# Stepwise mutation of a minibinder against a Gracilimonas response regulator

The target is a response regulator from Gracilimonas, possibly a single domain of it.

Target sequence: MLNNKILLVEDDPELRDTLQDVFELSGIEADISKDAKGALRCIEKEENRYNLILSDYLMPGMNGLLLFSEIRKLRKYENTPFYIISARTDKENKDKCRQAGVSGFIEKPFNISELVKLTSRYVKK

Starting minibinder: MDEIVEAVIVFIAQFEKSKKVDIRVEILRIDLGDDGEVTLYFKVRLDNNGKTREFELKVRYDPSDSSSLKFKVKIAKEIMKEVKKVYEELQ

The two are predicted to dock like this:
């Protein structure tokens, strides 16, 4: 049975709360982690299967690109869409992520319509 | 302001799909008060298997209070709470 949920990694607690509301209002099941360590704990649980992963690039400790690299070591997630959340002006880090093979980028500040459209593609009804 | 309306339309569309209910939203007007407060007036019509309810919503808020995303989501959430309430009454 496919698990129909997403993983969000976001270190800003206010933004985490807001995005949780967006996903709930959209009927999208989400686990939300504050850092890469928490995200890896979610990923390592056998009962979890995420259809989409969204992660901040800039985070204390392990950044979003390093997180992507760790997740891609798992065969279960080798083809799972992984999007980096970044500021519009972060071109150098976007180029690094693009070269590493991330699926795409979401720019802050968020547009609700675009976020829901993106996430809805990856979750089944 | 257009973004709040856009967000509401998006959430209603997802709710329609999830619950298989027809929902029409009409934006009646948007008032700016002298103090900068905004009042949104809109009408919602739900049609669930031939059962129809129509209601109006008035949401008042101060745009100076918010970061843009958190604020928009808060208002959309209040609106969806009323839509969900009316949907449950049609069950």
């Amino acid at each position: 049975m496919l698990n129909n949920k997403i993983l969000l990694v976001e270190d800003d607690p206010e933004l985490r709360d807001t995005l949780q509301d967006v996903f709930e209002l959209s009927g999208i099941e989400a686990d939300i982690s504050k850092d890469a360590k928490g995200a890896l704990r979610c990923i390592e649980k056998e009962e979890n299967r995420y259809n989409l992963i969204l992660s901040d690039y800039l985070m204390p400790g392990m950044n979003g690109l390093l997180l992507f690299s760790e997740i891609r070591k798992l065969r279960k997630y080798e083809n799972t869409p992984f999007y980096i959340i970044s500021a519009r002006t972060d071109k150098e880090n976007k180029d690094k992520c693009r070269q590493a093979g991330v699926s795409g980028f979401i720019e802050k500040p968020f547009n609700i319509s675009e976020l829901v459209k993106l996430t809805s593609r990856y979750v089944k009804k | 302001m257009d973004e709040i309306v856009e967000a509401v339309i998006v959430f209603i569309a997802q709710f329609e799909k999830s619950k298989k209910v027809d929902i029409r939203v009409e934006i009646l007007r948007i008032d700016l008060g002298d103090d900068g407060e905004v009042t949104l007036y809109f009408k919602v019509r739900l049609d669930n298997n031939g059962k129809t309810r129509e209601f109006e919503l008035k949401v008042r808020y101060d745009p100076s209070d918010s970061s843009s995303l958190k604020f928009k989501v808060k208002i959309a959430k209040e609106i969806m709470k009323e839509v969900k309430k009316v949907y449950e009454e049609l069950q």

All structures here are modelled, and every binding outcome is a computed prediction rather than a measurement.

## Step 1. p.Phe11Leu + p.Lys17Tyr + p.Val73Ile

In the binder's first helix, Phe11 packs against target Val22, Leu25 and Ile112, and Lys17 grazes target Lys125. In its second, Val73 meets target Thr18, Val22 and Ile112. The mutations are predicted to weaken binding greatly. No reliable pose emerges; shrinking one hydrophobic side chain while enlarging another may spoil their shared fit.

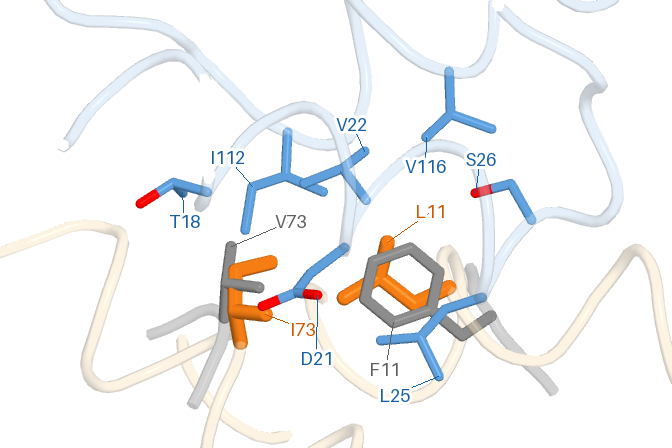
Binder p.Val73Ile and p.Phe11Leu near target Thr18, Val22, Leu25 and Ile112, with old side chains gray, new ones orange and target residues blue. Only one of the repeated predictions is pictured each time, with dashes for its possible hydrogen bonds; the discussion ignores those that don't recur across predictions.

## Step 2. p.Ala7Ser + p.Gln14Arg + p.Lys70Glu

Binder Ala7 touches target Ile112, binder Gln14 touches target Ser26, and binder Lys70 forms a salt bridge with target Glu14. Predicted affinity decreases sharply. The complex cannot be placed confidently, plausibly because the reversed charge at 70 repels its former partner. The starting sequence remains the working design.

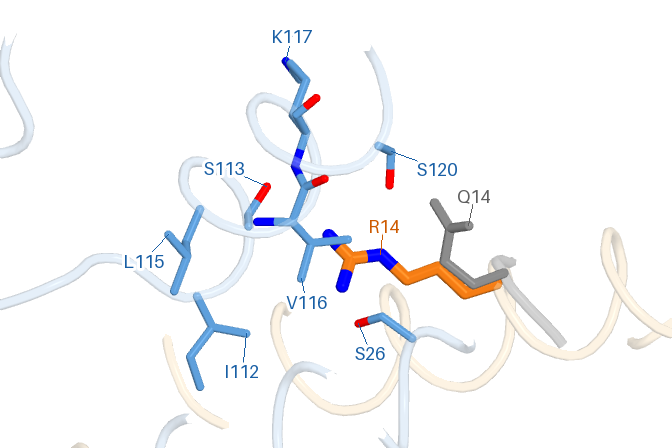
p.Gln14Arg, overlaid on the earlier pose, near target Ser26, Val116 and Ser120.

## Step 3. p.Gln14Glu + p.Lys72Gln

Binder Gln14 rests on target Ser26, while binder Lys72 only brushes target Ile112. The pair ranks higher and becomes the working design. Binder Glu14 keeps Ser26, adds target Val116 and forms a salt bridge with target Lys125. Gln72 remains marginal, so the new charge pair is the likelier explanation, although neither mutation is tested alone.

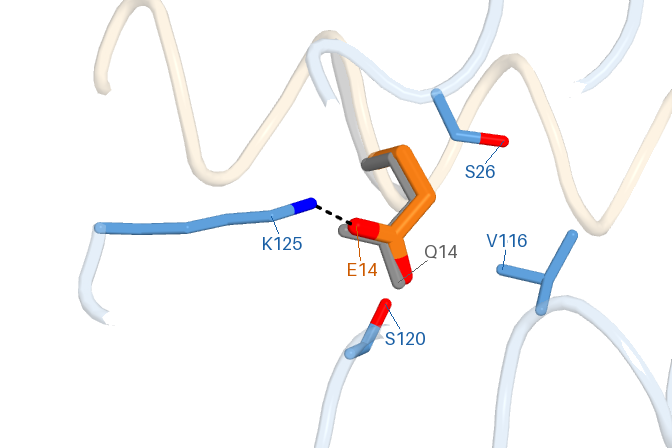
p.Gln14Glu with target Ser26, Val116 and Lys125.

## Step 4. p.Leu69Trp + p.Ala76Phe

On the binder's second helix, Leu69 packs against target Thr18, Phe110 and Ile112, and Ala76 just reaches target Leu25. The combination is computed to be highly unfavorable and is discarded. With no dependable pose, one can only infer that either ring, or both, may be too bulky.

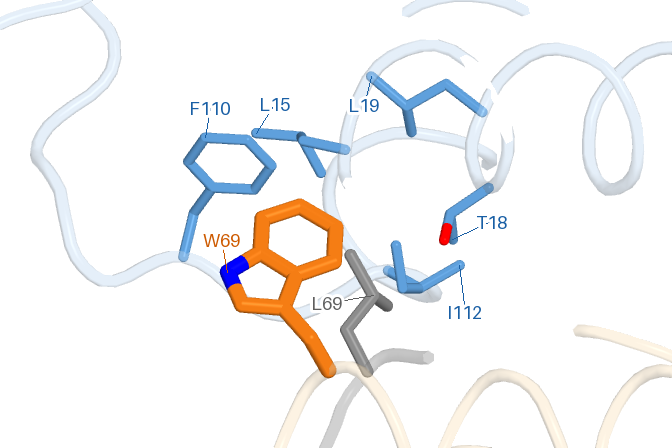
p.Leu69Trp near target Thr18, Phe110 and Ile112.

## Step 5. p.Val10Glu + p.Phe11Ser + p.Glu14Ala

Binder Val10 lies against target Ser113 and Val116, Phe11 covers target Val22, Leu25 and Ile112, and binder Glu14 pairs with target Lys125. This variant ranks far lower. It has no convincing pose, probably because the first helix gives up hydrophobic packing and its salt bridge together.

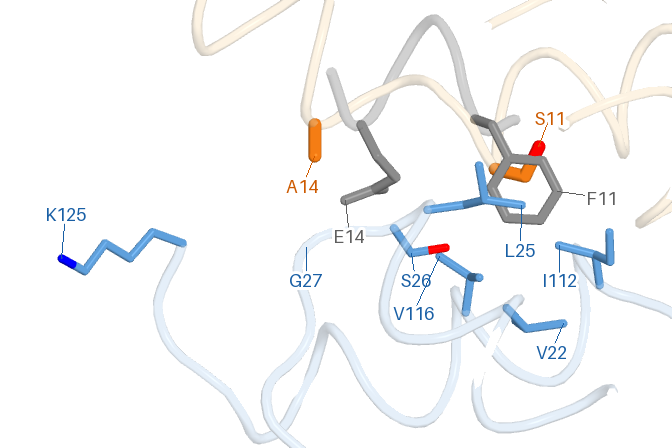
p.Phe11Ser and p.Glu14Ala near target Val22, Leu25, Ile112 and Lys125.

## Step 6. p.Phe11Tyr + p.Leu69Ser + p.Val73Leu

Binder Phe11 and Leu69 flank target Ile112, and binder Val73 now contacts target Thr18, Asp21 and Val22. The mutations are predicted to be very harmful. The binding mode becomes uncertain; hydroxyl groups at 11 and 69 may suit this largely nonpolar surface poorly.

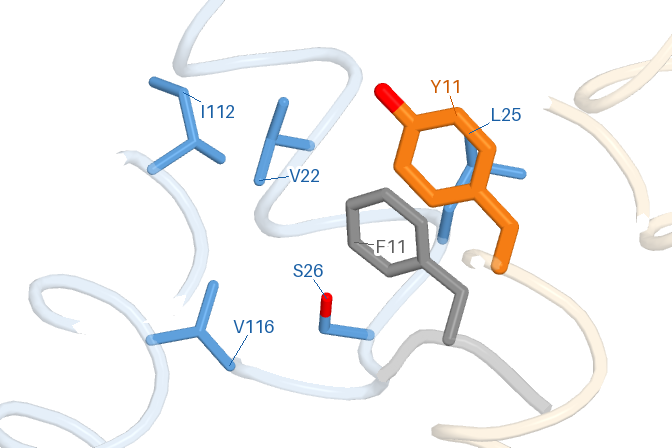
p.Phe11Tyr near target Val22, Leu25 and Ile112.

## Step 7. p.Glu14Arg + p.Ala76Thr + p.Met80Phe

Binder Glu14 bridges to target Lys125, while binder Met80 and, faintly, Ala76 touch target Leu25. Predicted affinity falls steeply, leaving the step 3 design in place. No pose is trustworthy, but arginine could repel Lys125, and the larger residues could crowd Leu25.

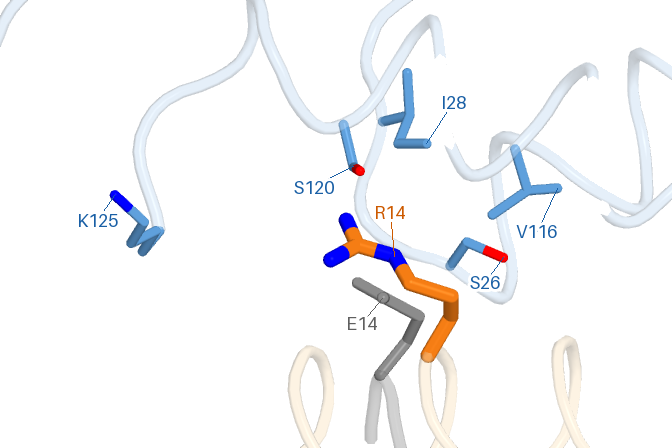
p.Glu14Arg near target Ser26, Val116 and Lys125.

## Step 8. p.Glu3Pro + p.Ser18Ile + p.Ile75Val

Binder Glu3 and Ser18, in the first helix, and Ile75, in the second, make no lasting target contact. The set is predicted to strengthen binding and is carried forward. Only Ile18 gains a partner, target Lys125. It may extend the interface along that lysine's aliphatic stem, though the other mutations could act through the binder's fold.

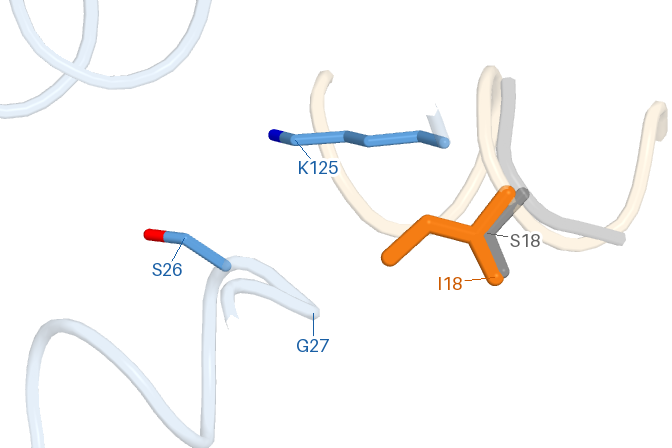
p.Ser18Ile with target Ser26, Gly27 and Lys125.

## Step 9. p.Ser66Gln + p.Leu69Pro

Binder Ser66 sits in a loop without a steady partner, whereas Leu69 touches target Thr18, Phe110 and Ile112. The variant ranks lower and is dropped. Pro69 retains only Ile112, and binder Val73 loses target Val22. A new hydrogen bond from binder Glu6 to target Ser113 apparently cannot offset the lost packing.

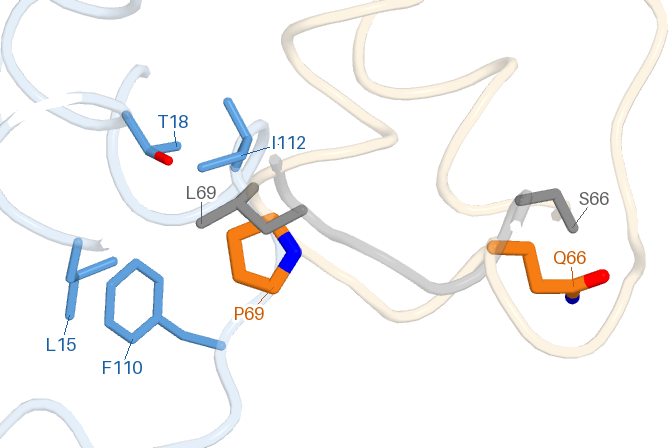
p.Leu69Pro and p.Ser66Gln near target Thr18, Phe110 and Ile112.

## Step 10. p.Val10Leu + p.Phe11Trp + p.Ala76Val

Binder Val10 contacts target Ile112, Ser113 and Val116, Phe11 contacts target Val22, Leu25 and Ile112, and Ala76 skims Leu25. These enlargements are computed to be strongly unfavorable. Trp11 keeps the same partners, but Leu10 holds only Ser113, and binder Glu14 and Val73 lose target Ser26 and Val22, respectively. The added bulk may push the helices off the surface.

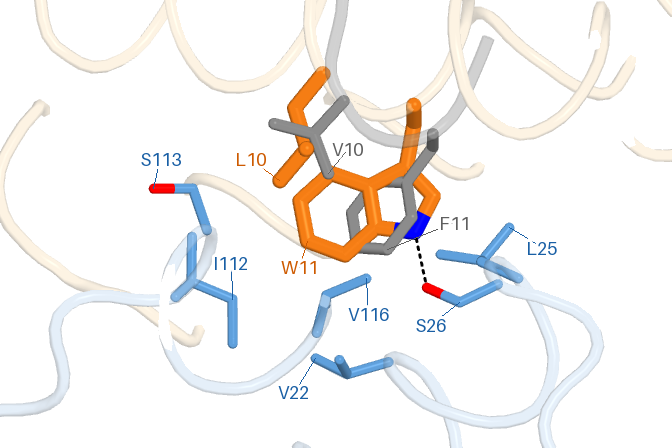
p.Phe11Trp and p.Val10Leu with target Val22, Leu25, Ile112 and Ser113.

## Step 11. p.Ile18Met + p.Leu69Ala + p.Lys84Gln

Binder Ile18 leans on target Lys125, Leu69 on target Thr18, Phe110 and Ile112, and Lys84 lightly on target Leu25. Predicted affinity decreases, so the step 8 design stands. Met18 shifts to target Ser26 and Gly27, and Gln84 has no steady contact. Ala69, like proline, keeps only Ile112, suggesting that this position needs more reach.

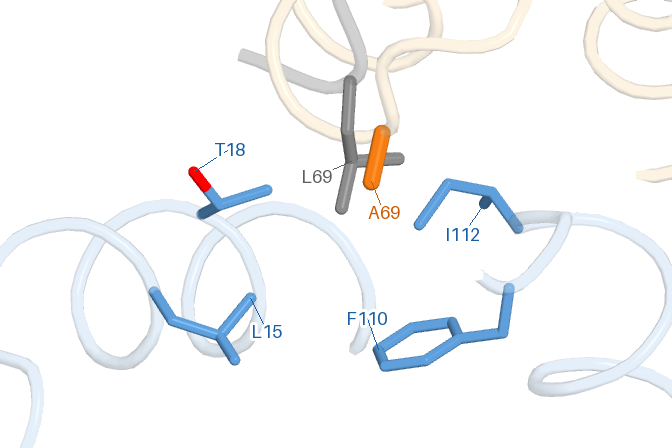
p.Leu69Ala with target Thr18, Phe110 and Ile112.

## Step 12. p.Asp34Lys + p.Leu69Phe + p.Glu88Asp

Binder Asp34, in a loop, and Glu88, in the second helix, have no steady target partners; Leu69 meets target Thr18, Phe110 and Ile112. The mutations are predicted to be helpful and enter the working design. Phe69 keeps those contacts and adds target Leu15, Leu19, Val22 and Leu115. Its ring seems to fill a hydrophobic pocket that leucine only enters. Lys34 and Asp88 remain without partners, making Phe69 the probable, though not isolated, cause.

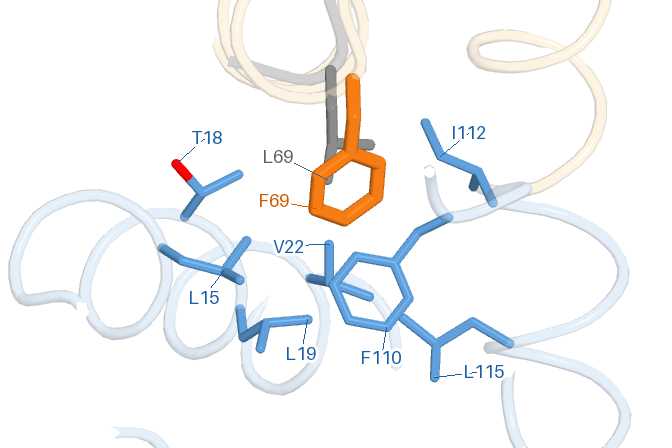
p.Leu69Phe among target Leu15, Leu19, Val22, Phe110 and Leu115.

## Step 13. p.Glu6Ser + p.Phe11Tyr + p.Ile18Asn

Binder Glu6 grazes target Asn111 and Ser113, and Ile18 now only brushes target Leu25, Ser26 and Gly27. Between them, Phe11 packs against target Val22, Leu25 and Ile112. The variant ranks much lower. As in step 6, it carries Tyr11 and lacks a reliable pose, hinting that the hydroxyl is poorly accommodated.

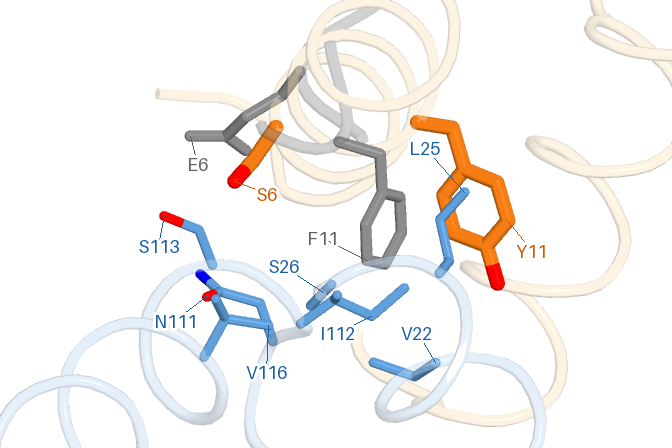
p.Phe11Tyr and p.Glu6Ser near target Val22, Leu25, Asn111 and Ser113.

## Step 14. p.Val5Leu + p.Val10Ala + p.Phe69Pro

Binder Val5 has no stable contact, Val10 touches target Ile112, Ser113 and Val116, and Phe69 occupies the pocket. The changes are predicted to weaken binding and are not kept. Ala10 loses Ile112, while Pro69 touches nothing else. The vacated pocket probably outweighs a new hydrogen bond between binder Glu14 and target Ser120.

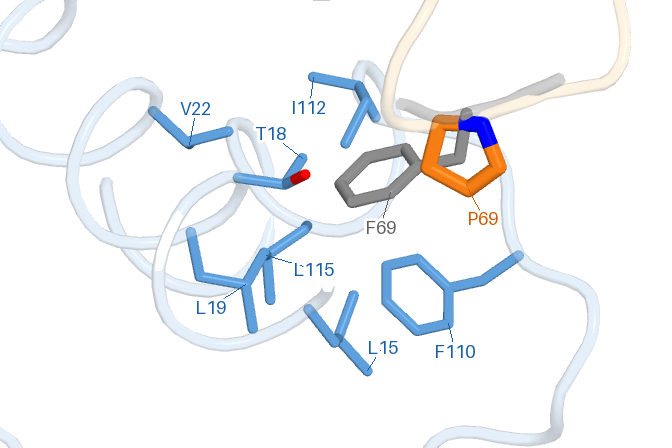
p.Phe69Pro with target Leu15, Leu19, Phe110 and Ile112.

## Step 15. p.Glu6Ile + p.Glu14Pro + p.Phe69Lys

Binder Glu6 lies at the edge of target Asn111 and Ser113, binder Glu14 pairs with target Lys125, and Phe69 fills the pocket. The set is computed to be severely unfavorable. No credible pose remains. Proline removes the salt bridge and may distort the first helix, while lysine would bring charge into nonpolar surroundings.

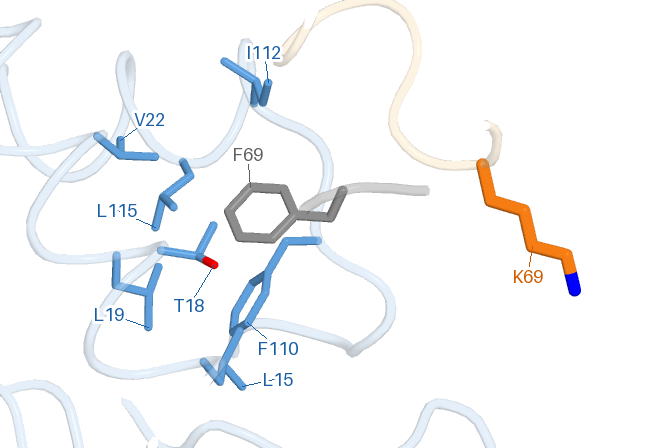
p.Phe69Lys, overlaid on the earlier pose, near target Leu15, Leu19 and Phe110.

## Step 16. p.Glu14Trp + p.Phe69Leu

Binder Glu14 contacts target Ser26, Val116 and Lys125, and Phe69 reaches target Leu15, Leu19 and Leu115 within the pocket. Predicted affinity decreases greatly. Trp14 hydrogen-bonds to the Ser26 backbone but forfeits the salt bridge, Leu69 retreats to target Thr18, Phe110 and Ile112, and binder Phe11 loses target Val22. Since earlier working designs carried leucine, tryptophan probably shares responsibility.

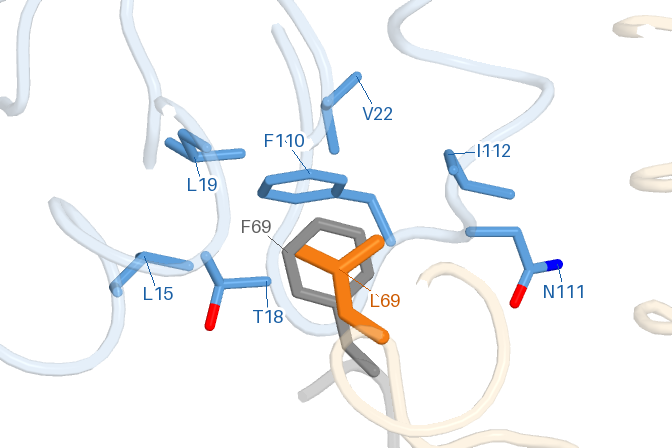
p.Phe69Leu with target Leu15, Thr18, Phe110 and Ile112.

## The final design and the target's preferences

The step 12 design is best overall. It combines the mutations of steps 3, 8 and 12, ranks far higher than the starting sequence and has a confidently modelled interface.

Final minibinder: MDPIVEAVIVFIAEFEKIKKVDIRVEILRIDLGKDGEVTLYFKVRLDNNGKTREFELKVRYDPSDSSSFKFQVKVAKEIMKEVKKVYDELQ

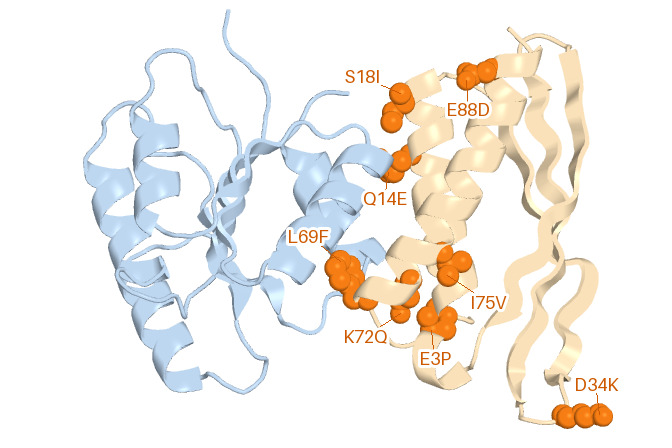
The final complex, with the target pale blue, the binder pale orange and side chains that differ from the start as orange spheres.

The predictions favor a hydrophobic center with complementary charges at its rim. Binder position 69 suits phenylalanine, reaching target Leu15, Leu19, Phe110 and Leu115. Binder Phe11 covers target Val22, Leu25 and Ile112, supported by compact valines at 10 and 73 and by Met80 against Leu25. At the rim, the models favor binder Glu14 opposite target Lys125, and binder Lys70 and Lys77 opposite target Glu14 and Asp21, although Lys77 is never varied.

The predictions argue against replacing binder Phe11, putting small or charged residues at 69, enlarging Ala76, or disrupting the salt bridges. Because every step combines mutations, these preferences remain inferences about individual positions.